Researcher: This site asks a binder to cover leucines and aromatic rings while accommodating the arginines and glutamates around them. It belongs to a helix-turn-helix transcriptional regulator from Streptomyces, possibly one domain of it, and the binder is a nanobody.

The target sequence is: MTATVQPTLDGTISRNVRARRIARGWTQEEAGRYFGELTGAPWSNAVWSAAERQTRPRDWTATEIALLSRLFACQIGDLFQPETPIPTCPTCGQEVPR

The starting nanobody is: QVQLVESGGGLVQAGGSLRLSCAASGNLSDINYAGWYRQTPGSQRELVATIFLLLGRFAGNTNYVDSVKGRFTISGDNAKNTVYLQMSSLKPEDTAVYYCNLEGFDLLSLSSDNYWGQGTQVTVSS

Predicted complex (target, then binder):
């Protein structure tokens, strides 16, 4: 069986992470810094950027996934769904309380 | 558990200023966002401003809805576990009940949590 390009769970997480960073108005440098503080190990702009862009396969650890949920205040399962915009009021366009 | 107490609302003339305070009690270690929302009768609560927390401390990254940019400032005091909304150049359309919100993610239960205050009325007369 030959390997082909397939959507991966790690790739799905990376796309969701990018969407949520953008929705928060954060730069990649800021996101890497915040996440690095949560993980206890430095995450440079370049490391964060590579994780977001899927320029090569990236394996997210269980601990990292949980900390991403904390960083973005979302459910674990949200990170595994196809990219979803942050919920907003359809009439006014503002974020609604969850 | 986290409990929130808002204060600082009241009646003010257009062009005036108020400072809202939201004192939080309890463990804030899993809280990543604090914010102020406002609501008028018949409408959903709308976001006004947020401030980011990291490891239970205010980190200073802030966001505002466009209608308040340049007039309102959100800030936090780590020693008092208190978030503030400094409102200046107030307009009648800023009249609303203002709610403090803390949002976080509990690593033990793997679920997000939201905490709300009781609300404080701000009335801006023309």
């Amino acid at each position: 069986m030959t390997a082909t390009v397939q959507p991966t769970l790690d790739g799905t997480i990376s796309r969701n992470v990018r969407a949520r960073r953008i929705a928060r108005g954060w730069t990649q440098e800021e996101a890497g810094r915040y996440f690095g503080e949560l993980t206890g190990a430095p995450w440079s702009n370049a490391v964060w950027s590579a994780a977001e862009r899927q320029t090569r396969p990236r394996d997210w650890t269980a601990t990292e996934i949980a900390l991403l949920s904390r960083l973005f205040a979302c459910q674990i399962g949200d990170l595994f769904q196809p990219e979803t915009p942050i919920p907003t009021c359809p009439t006014c366009g503002q974020e609604v309380p969850r | 558990q986290v409990q929130l107490v808002e204060s600082g609302g009241g009646l003010v003339q257009a062009g005036g200023s108020l400072r809202l305070s939201c004192a939080a009690s309890g463990n804030l270690s899993d809280i990543n966002y604090a914010g102020w929302y406002r609501q008028t009768p018949g409408s959903q609560r709308e976001l006004v401003a947020t401030i980011f927390l990291l490891l239970g401390r205010f980190a200073g990254n802030t966001n505002y809805v466009d209608s308040v940019k340049g007039r309102f400032t959100i800030s936090g005091d780590n020693a008092k576990n208190t978030v503030y909304l400094q409102m200046s150049s107030l307009k009648p359309e800023d009249t609303a009940v203002y709610y403090c919100n803390l949002e976080g993610f509990d690593l033990l239960s793997l679920s997000s949590d939201n905490y709300w205050g009781q609300g404080t009325q701000v009335t801006v007369s023309s």

Modeller: Numbering runs sequentially along each chain, not by an antibody scheme. Every structure and change in binding here is a computed prediction, not a measurement.

Researcher: The first trial is F105T, in the binder's CDR3. How does it fare?

Modeller: It ranks lower than the start. Phe105 lies against the target's Ser69, Arg70, Cys74 and Ile76, whereas the threonine variant cannot be placed reliably. A short, partly polar side chain probably covers too little of that patch.

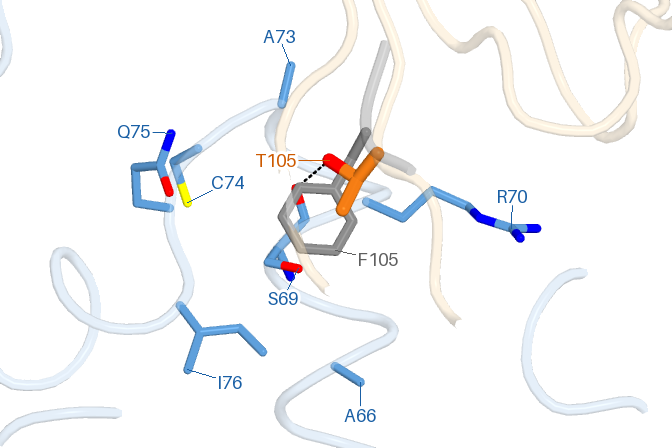
F105T beside the target's Ser69, Arg70 and Ile76, with the old side chain gray, the new one orange and target residues blue. These views use one predicted model apiece and draw its polar contacts as dashes; the discussion ignores those that don't recur across predictions.

Researcher: What about L54F in CDR2 together with F105D?

Modeller: The pair is predicted to weaken binding. The binder's Leu54 normally touches the target's Tyr34, Glu37 and Leu38, but the variant has no dependable pose. A bulkier ring there or a charge replacing Phe105 could be responsible.

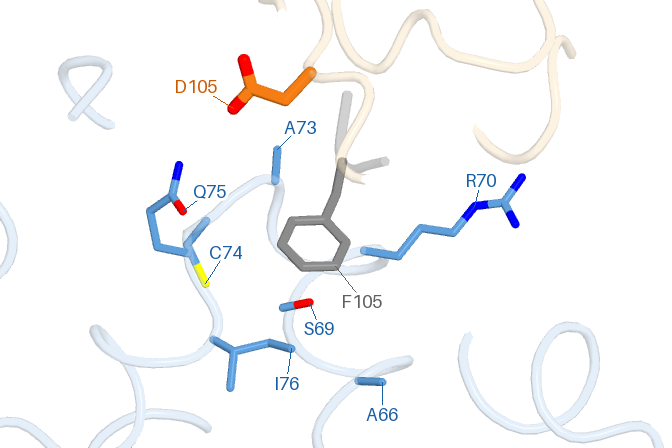
F105D with the target's Ser69, Arg70, Cys74 and Ile76.

Researcher: And N32E, in CDR1?

Modeller: The modelled interaction gets weaker. Asn32 rests against the target's Arg70, so an acid might seem a natural partner, yet the new arrangement is uncertain. Glutamate may be too long for the space.

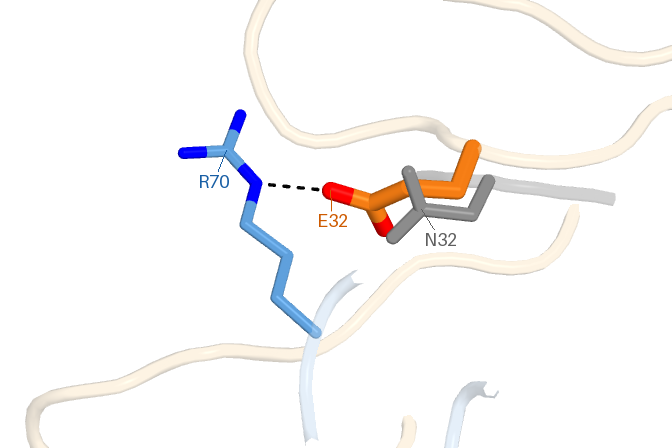
N32E next to the target's Arg70.

Researcher: How does S29N in CDR1 do with F52K in CDR2?

Modeller: That combination ranks lower. Ser29 hydrogen-bonds through its backbone to the target's Arg70, and Phe52 meets the target's Trp26 and Tyr34. No trustworthy pose emerges. A lysine among aromatic rings is the likelier problem, though the substitutions are not separated.

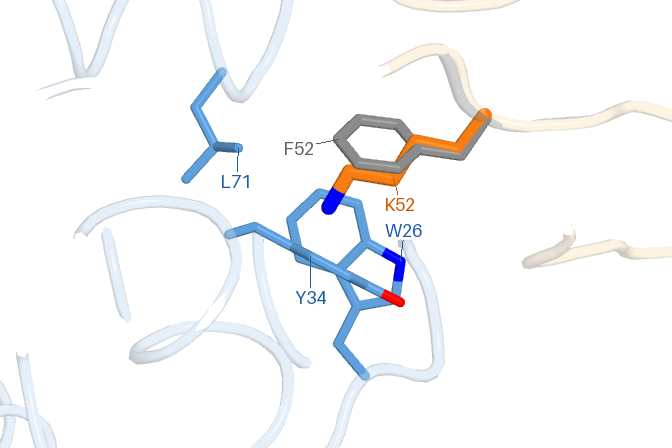
F52K near the target's Trp26, Tyr34 and Leu71, with the variant laid onto the earlier design's pose.

Researcher: What does L107F do in CDR3?

Modeller: The ranking is essentially unchanged, so leucine stays. Leu107 contacts the target's Ala66, Leu67 and Arg70, while phenylalanine keeps only Ala66. This position appears to tolerate a larger hydrophobic group without profiting from it.

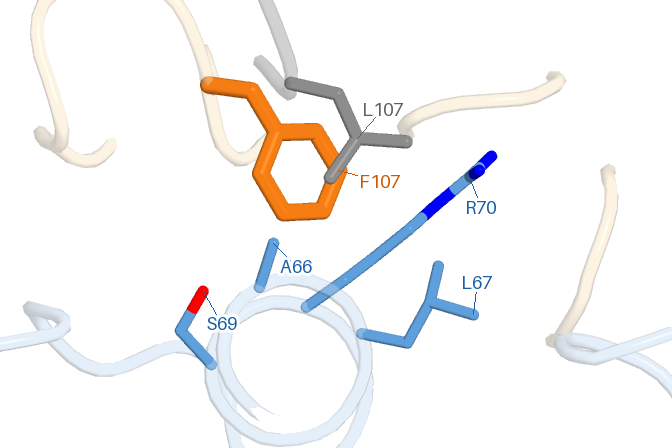
L107F beside the target's Ala66, Leu67 and Arg70.

Researcher: Suppose L107F comes with L54A.

Modeller: Then binding is predicted to weaken, and the binder's placement becomes unclear. Since L107F alone is neutral, suspicion falls on Ala54, whose methyl group could hardly span the target's Tyr34, Glu37 and Leu38 as leucine does.

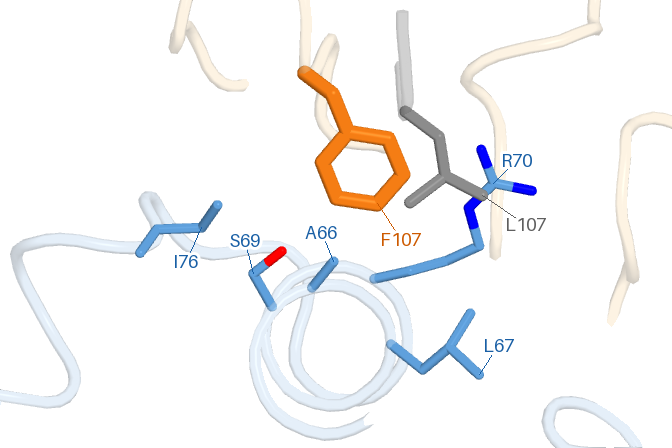
L107F with the target's Ala66, Leu67, Arg70 and Ile76.

Researcher: What happens with L108D, in CDR3?

Modeller: It ranks higher and becomes the best design so far. Neither residue touches the target consistently, so contacts do not explain the gain. Aspartate may simply suit a position facing water better than leucine does.

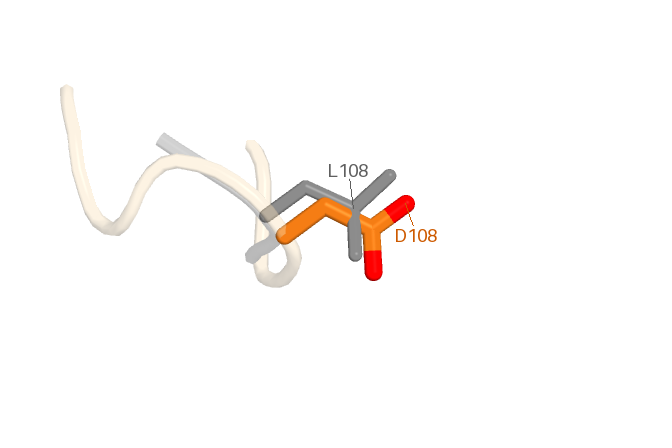
L108D, with no target residue close enough to be drawn.

Researcher: With Asp108 carried forward, how does L54V compare?

Modeller: The modelled interaction weakens, and leucine is retained. Its contacts with the target's Tyr34, Glu37 and Leu38 give way to an unresolved pose. Valine is hydrophobic too, but shorter and branched nearer the backbone, suggesting that reach and shape matter here.

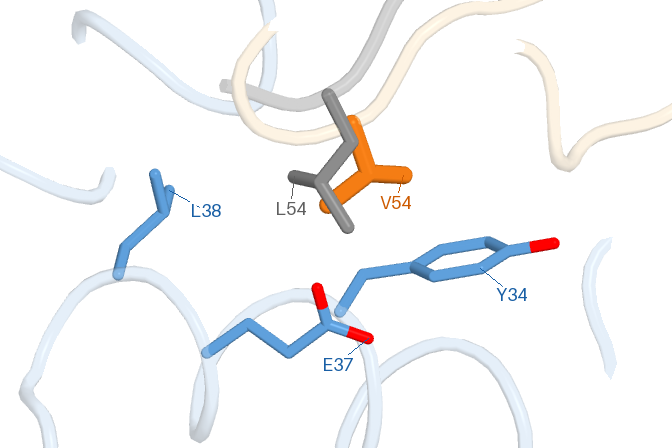
L54V beside the target's Tyr34, Glu37 and Leu38.

Researcher: What of S112A and D113L, both in CDR3?

Modeller: Together they are predicted to strengthen binding, and both join the best design so far. Ser112 hydrogen-bonds to the target's Gln75; alanine makes a backbone hydrogen bond to it and also nestles against it. Position 113 has no lasting contact either way, and the binder's Leu55 loses the target's Leu38. Closer packing on Gln75 may help, but neither substitution can take the credit alone.

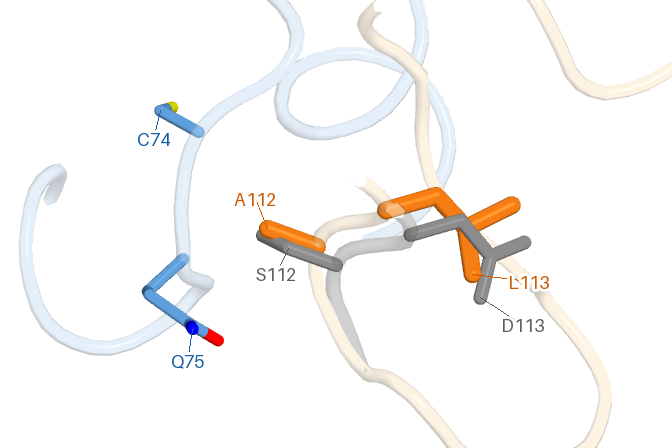
S112A and D113L near the target's Cys74 and Gln75.

Researcher: How does F105H fare on that design?

Modeller: It ranks far lower and is dropped. Phe105 here covers the target's Ser69, Arg70 and Ile76, with a backbone hydrogen bond to Arg70. Histidine leaves the complex without a convincing pose. A ring alone seems insufficient if it is smaller and more polar.

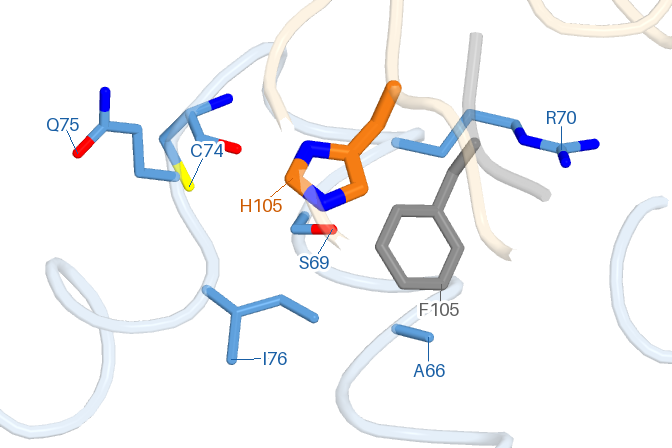
F105H with the target's Ser69, Arg70 and Ile76.

Researcher: And N32S, back in CDR1?

Modeller: The modelled interaction gets much stronger, making this the best design so far. Where asparagine leans on the target's Arg70, serine hydrogen-bonds to that residue's backbone. The binder's Ser29 regains its backbone bond to Arg70 and Leu55 returns to Leu38, although Ala112 loses its bond to Gln75. A small hydroxyl side chain probably lets the loop settle closer, which also fits the glutamate result.

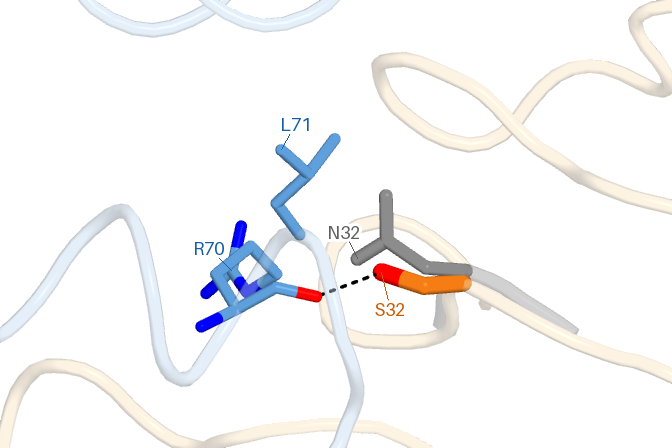
N32S beside the target's Arg70 and Leu71.

Researcher: With Ser32 in place, what does F52W do?

Modeller: It is predicted to weaken binding greatly, so phenylalanine remains. Both rings contact the target's Trp26, Tyr34 and Leu71, but with tryptophan the binder's Leu54 loses Tyr34. The larger ring may crowd its neighbour, though the contacts only partly explain so large a drop.

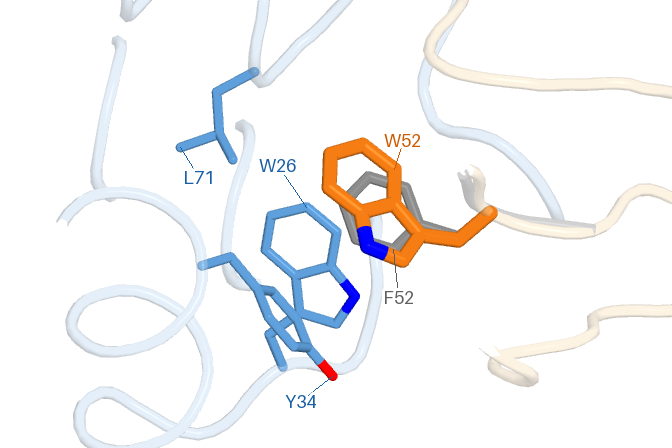
F52W among the target's Trp26, Tyr34 and Leu71, with the old binder laid onto the new pose.

Researcher: What about F105R?

Modeller: Its ranking is much lower. Arginine keeps the target's Ser69 and Arg70, including the backbone bond, and adds a hydrogen bond to the backbone of Cys74, but gives up Ala66 and Ile76. The binder shifts, its Leu55 reaching Glu37 and its Ser29 releasing Arg70. The new polar bond apparently cannot replace the hydrophobic coverage.

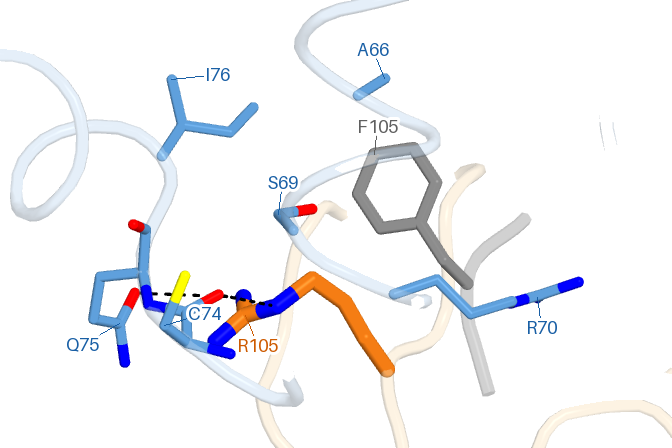
F105R with the target's Ala66, Ser69, Arg70, Cys74 and Ile76.

Researcher: How does S29Q compare?

Modeller: Predicted binding stays about the same, and serine is kept. Glutamine makes the same backbone hydrogen bond to the target's Arg70, and the binder's Ala112 recovers its bond to Gln75. A contact made through the backbone plausibly leaves the side chain free to vary.

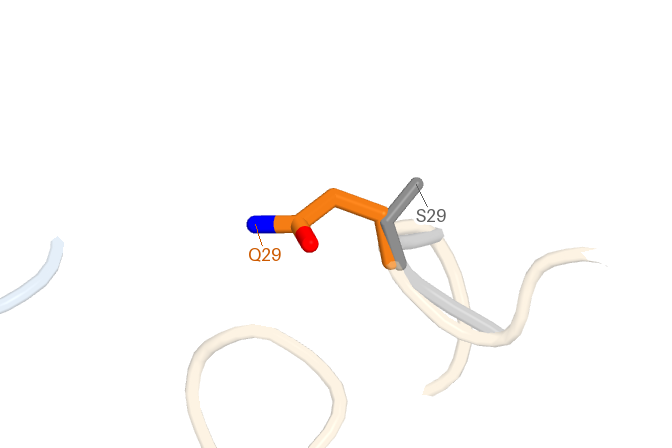
S29Q, with no target residue close enough to be drawn.

Researcher: And L55F, in CDR2?

Modeller: It ranks about level and is not adopted. Phenylalanine extends leucine's contact with the target's Leu38 to Glu37. At the target's Arg24, the binder's Asn63 gains a contact and Glu103 a salt bridge, while Tyr33 loses its hydrogen bond. Leu54 also leaves Tyr34, so gains and losses may cancel.

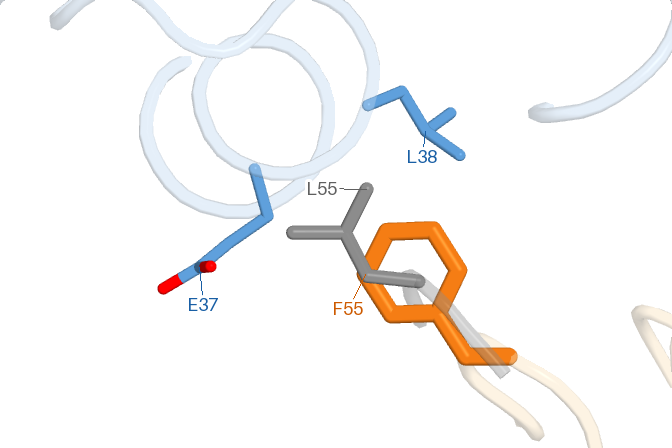
L55F beside the target's Glu37 and Leu38.

Researcher: What happens when Y33D in CDR1 accompanies F52I?

Modeller: The modelled interaction becomes far weaker. Tyr33 touches the target's Arg24, Trp26, Phe72 and Ala73, hydrogen-bonding to Arg24 and the backbone of Leu71. Aspartate offers only a salt bridge to Arg24, while Ile52 keeps Tyr34 but loses Trp26 and Leu71. The binder's Ser32 gains packing against Arg70 and Ala112 a bond to Gln75, evidently too little to offset losing both rings. Each substitution's share is unknown.

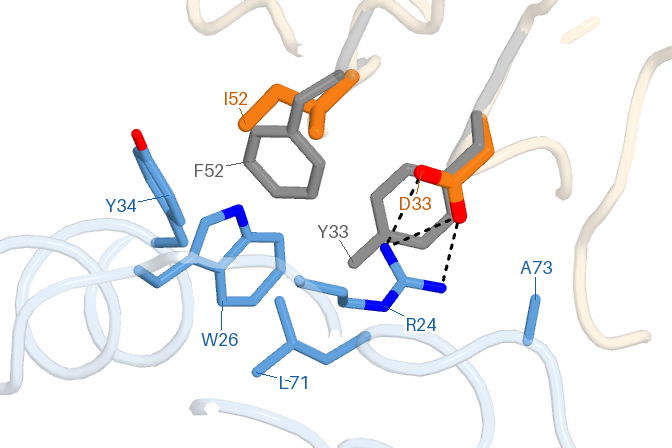
Y33D and F52I with the target's Arg24, Trp26, Tyr34 and Leu71, with the old binder laid onto the new pose.

Researcher: And Y33K with F105V?

Modeller: That pair ranks far below the best design so far. Lysine loses tyrosine's contacts and brings a positive charge close to the target's Arg24. Valine holds Ser69 and Arg70, backbone bond included, but loses Ala66 and Ile76. The binder moves, and its Ser32 presses against Arg70. Repulsion and reduced packing could both contribute.

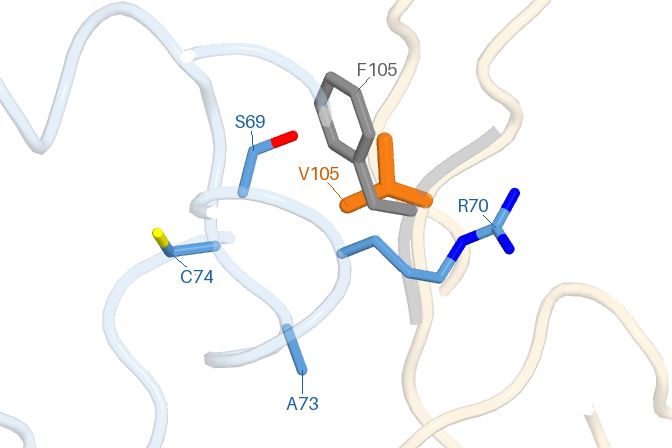
F105V near the target's Ser69, Arg70 and Cys74, with the old binder laid onto the new pose.

Researcher: Which design is best overall?

Modeller: The one carrying N32S, L108D, S112A and D113L. It ranks far higher than the start, with a confidently predicted interface.

Its sequence is: QVQLVESGGGLVQAGGSLRLSCAASGNLSDISYAGWYRQTPGSQRELVATIFLLLGRFAGNTNYVDSVKGRFTISGDNAKNTVYLQMSSLKPEDTAVYYCNLEGFDLDSLSALNYWGQGTQVTVSS

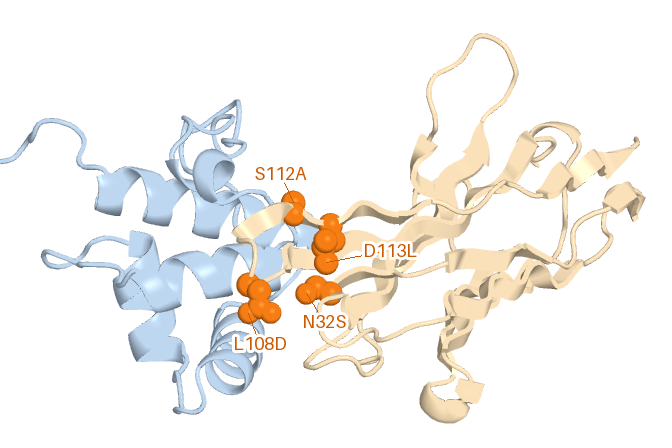
The whole final complex, with the target pale blue, the binder pale orange and side chains that differ from the start as orange spheres.

Researcher: So what does this target want from a binder?

Modeller: The predictions favor closely fitted hydrophobic side chains: Phe105 over the target's Ala66, Ser69, Arg70 and Ile76, Phe52 against Trp26, Tyr34 and Leu71, and Leu54 across Tyr34, Glu37 and Leu38. Tyr33 combines packing with hydrogen bonds, though it is never changed alone.

Around the target's Arg70, they favor a small hydrogen-bonding serine at binder position 32, alongside the backbone of Ser29 and a salt bridge from Asp30. The framework's Asn61 and Asn63 add hydrogen bonds, and Leu110 and Ala112 touch the target's Ile76 and Gln75. Positions 29, 55 and 107 tolerate the larger residues tried singly, while aspartate is preferred to leucine at 108, off the interface.

They argue against smaller, polar or charged replacements for Phe105, extra bulk at 52, a shorter side chain at 54 and glutamate at 32, and probably against a positive charge facing the target's Arg24.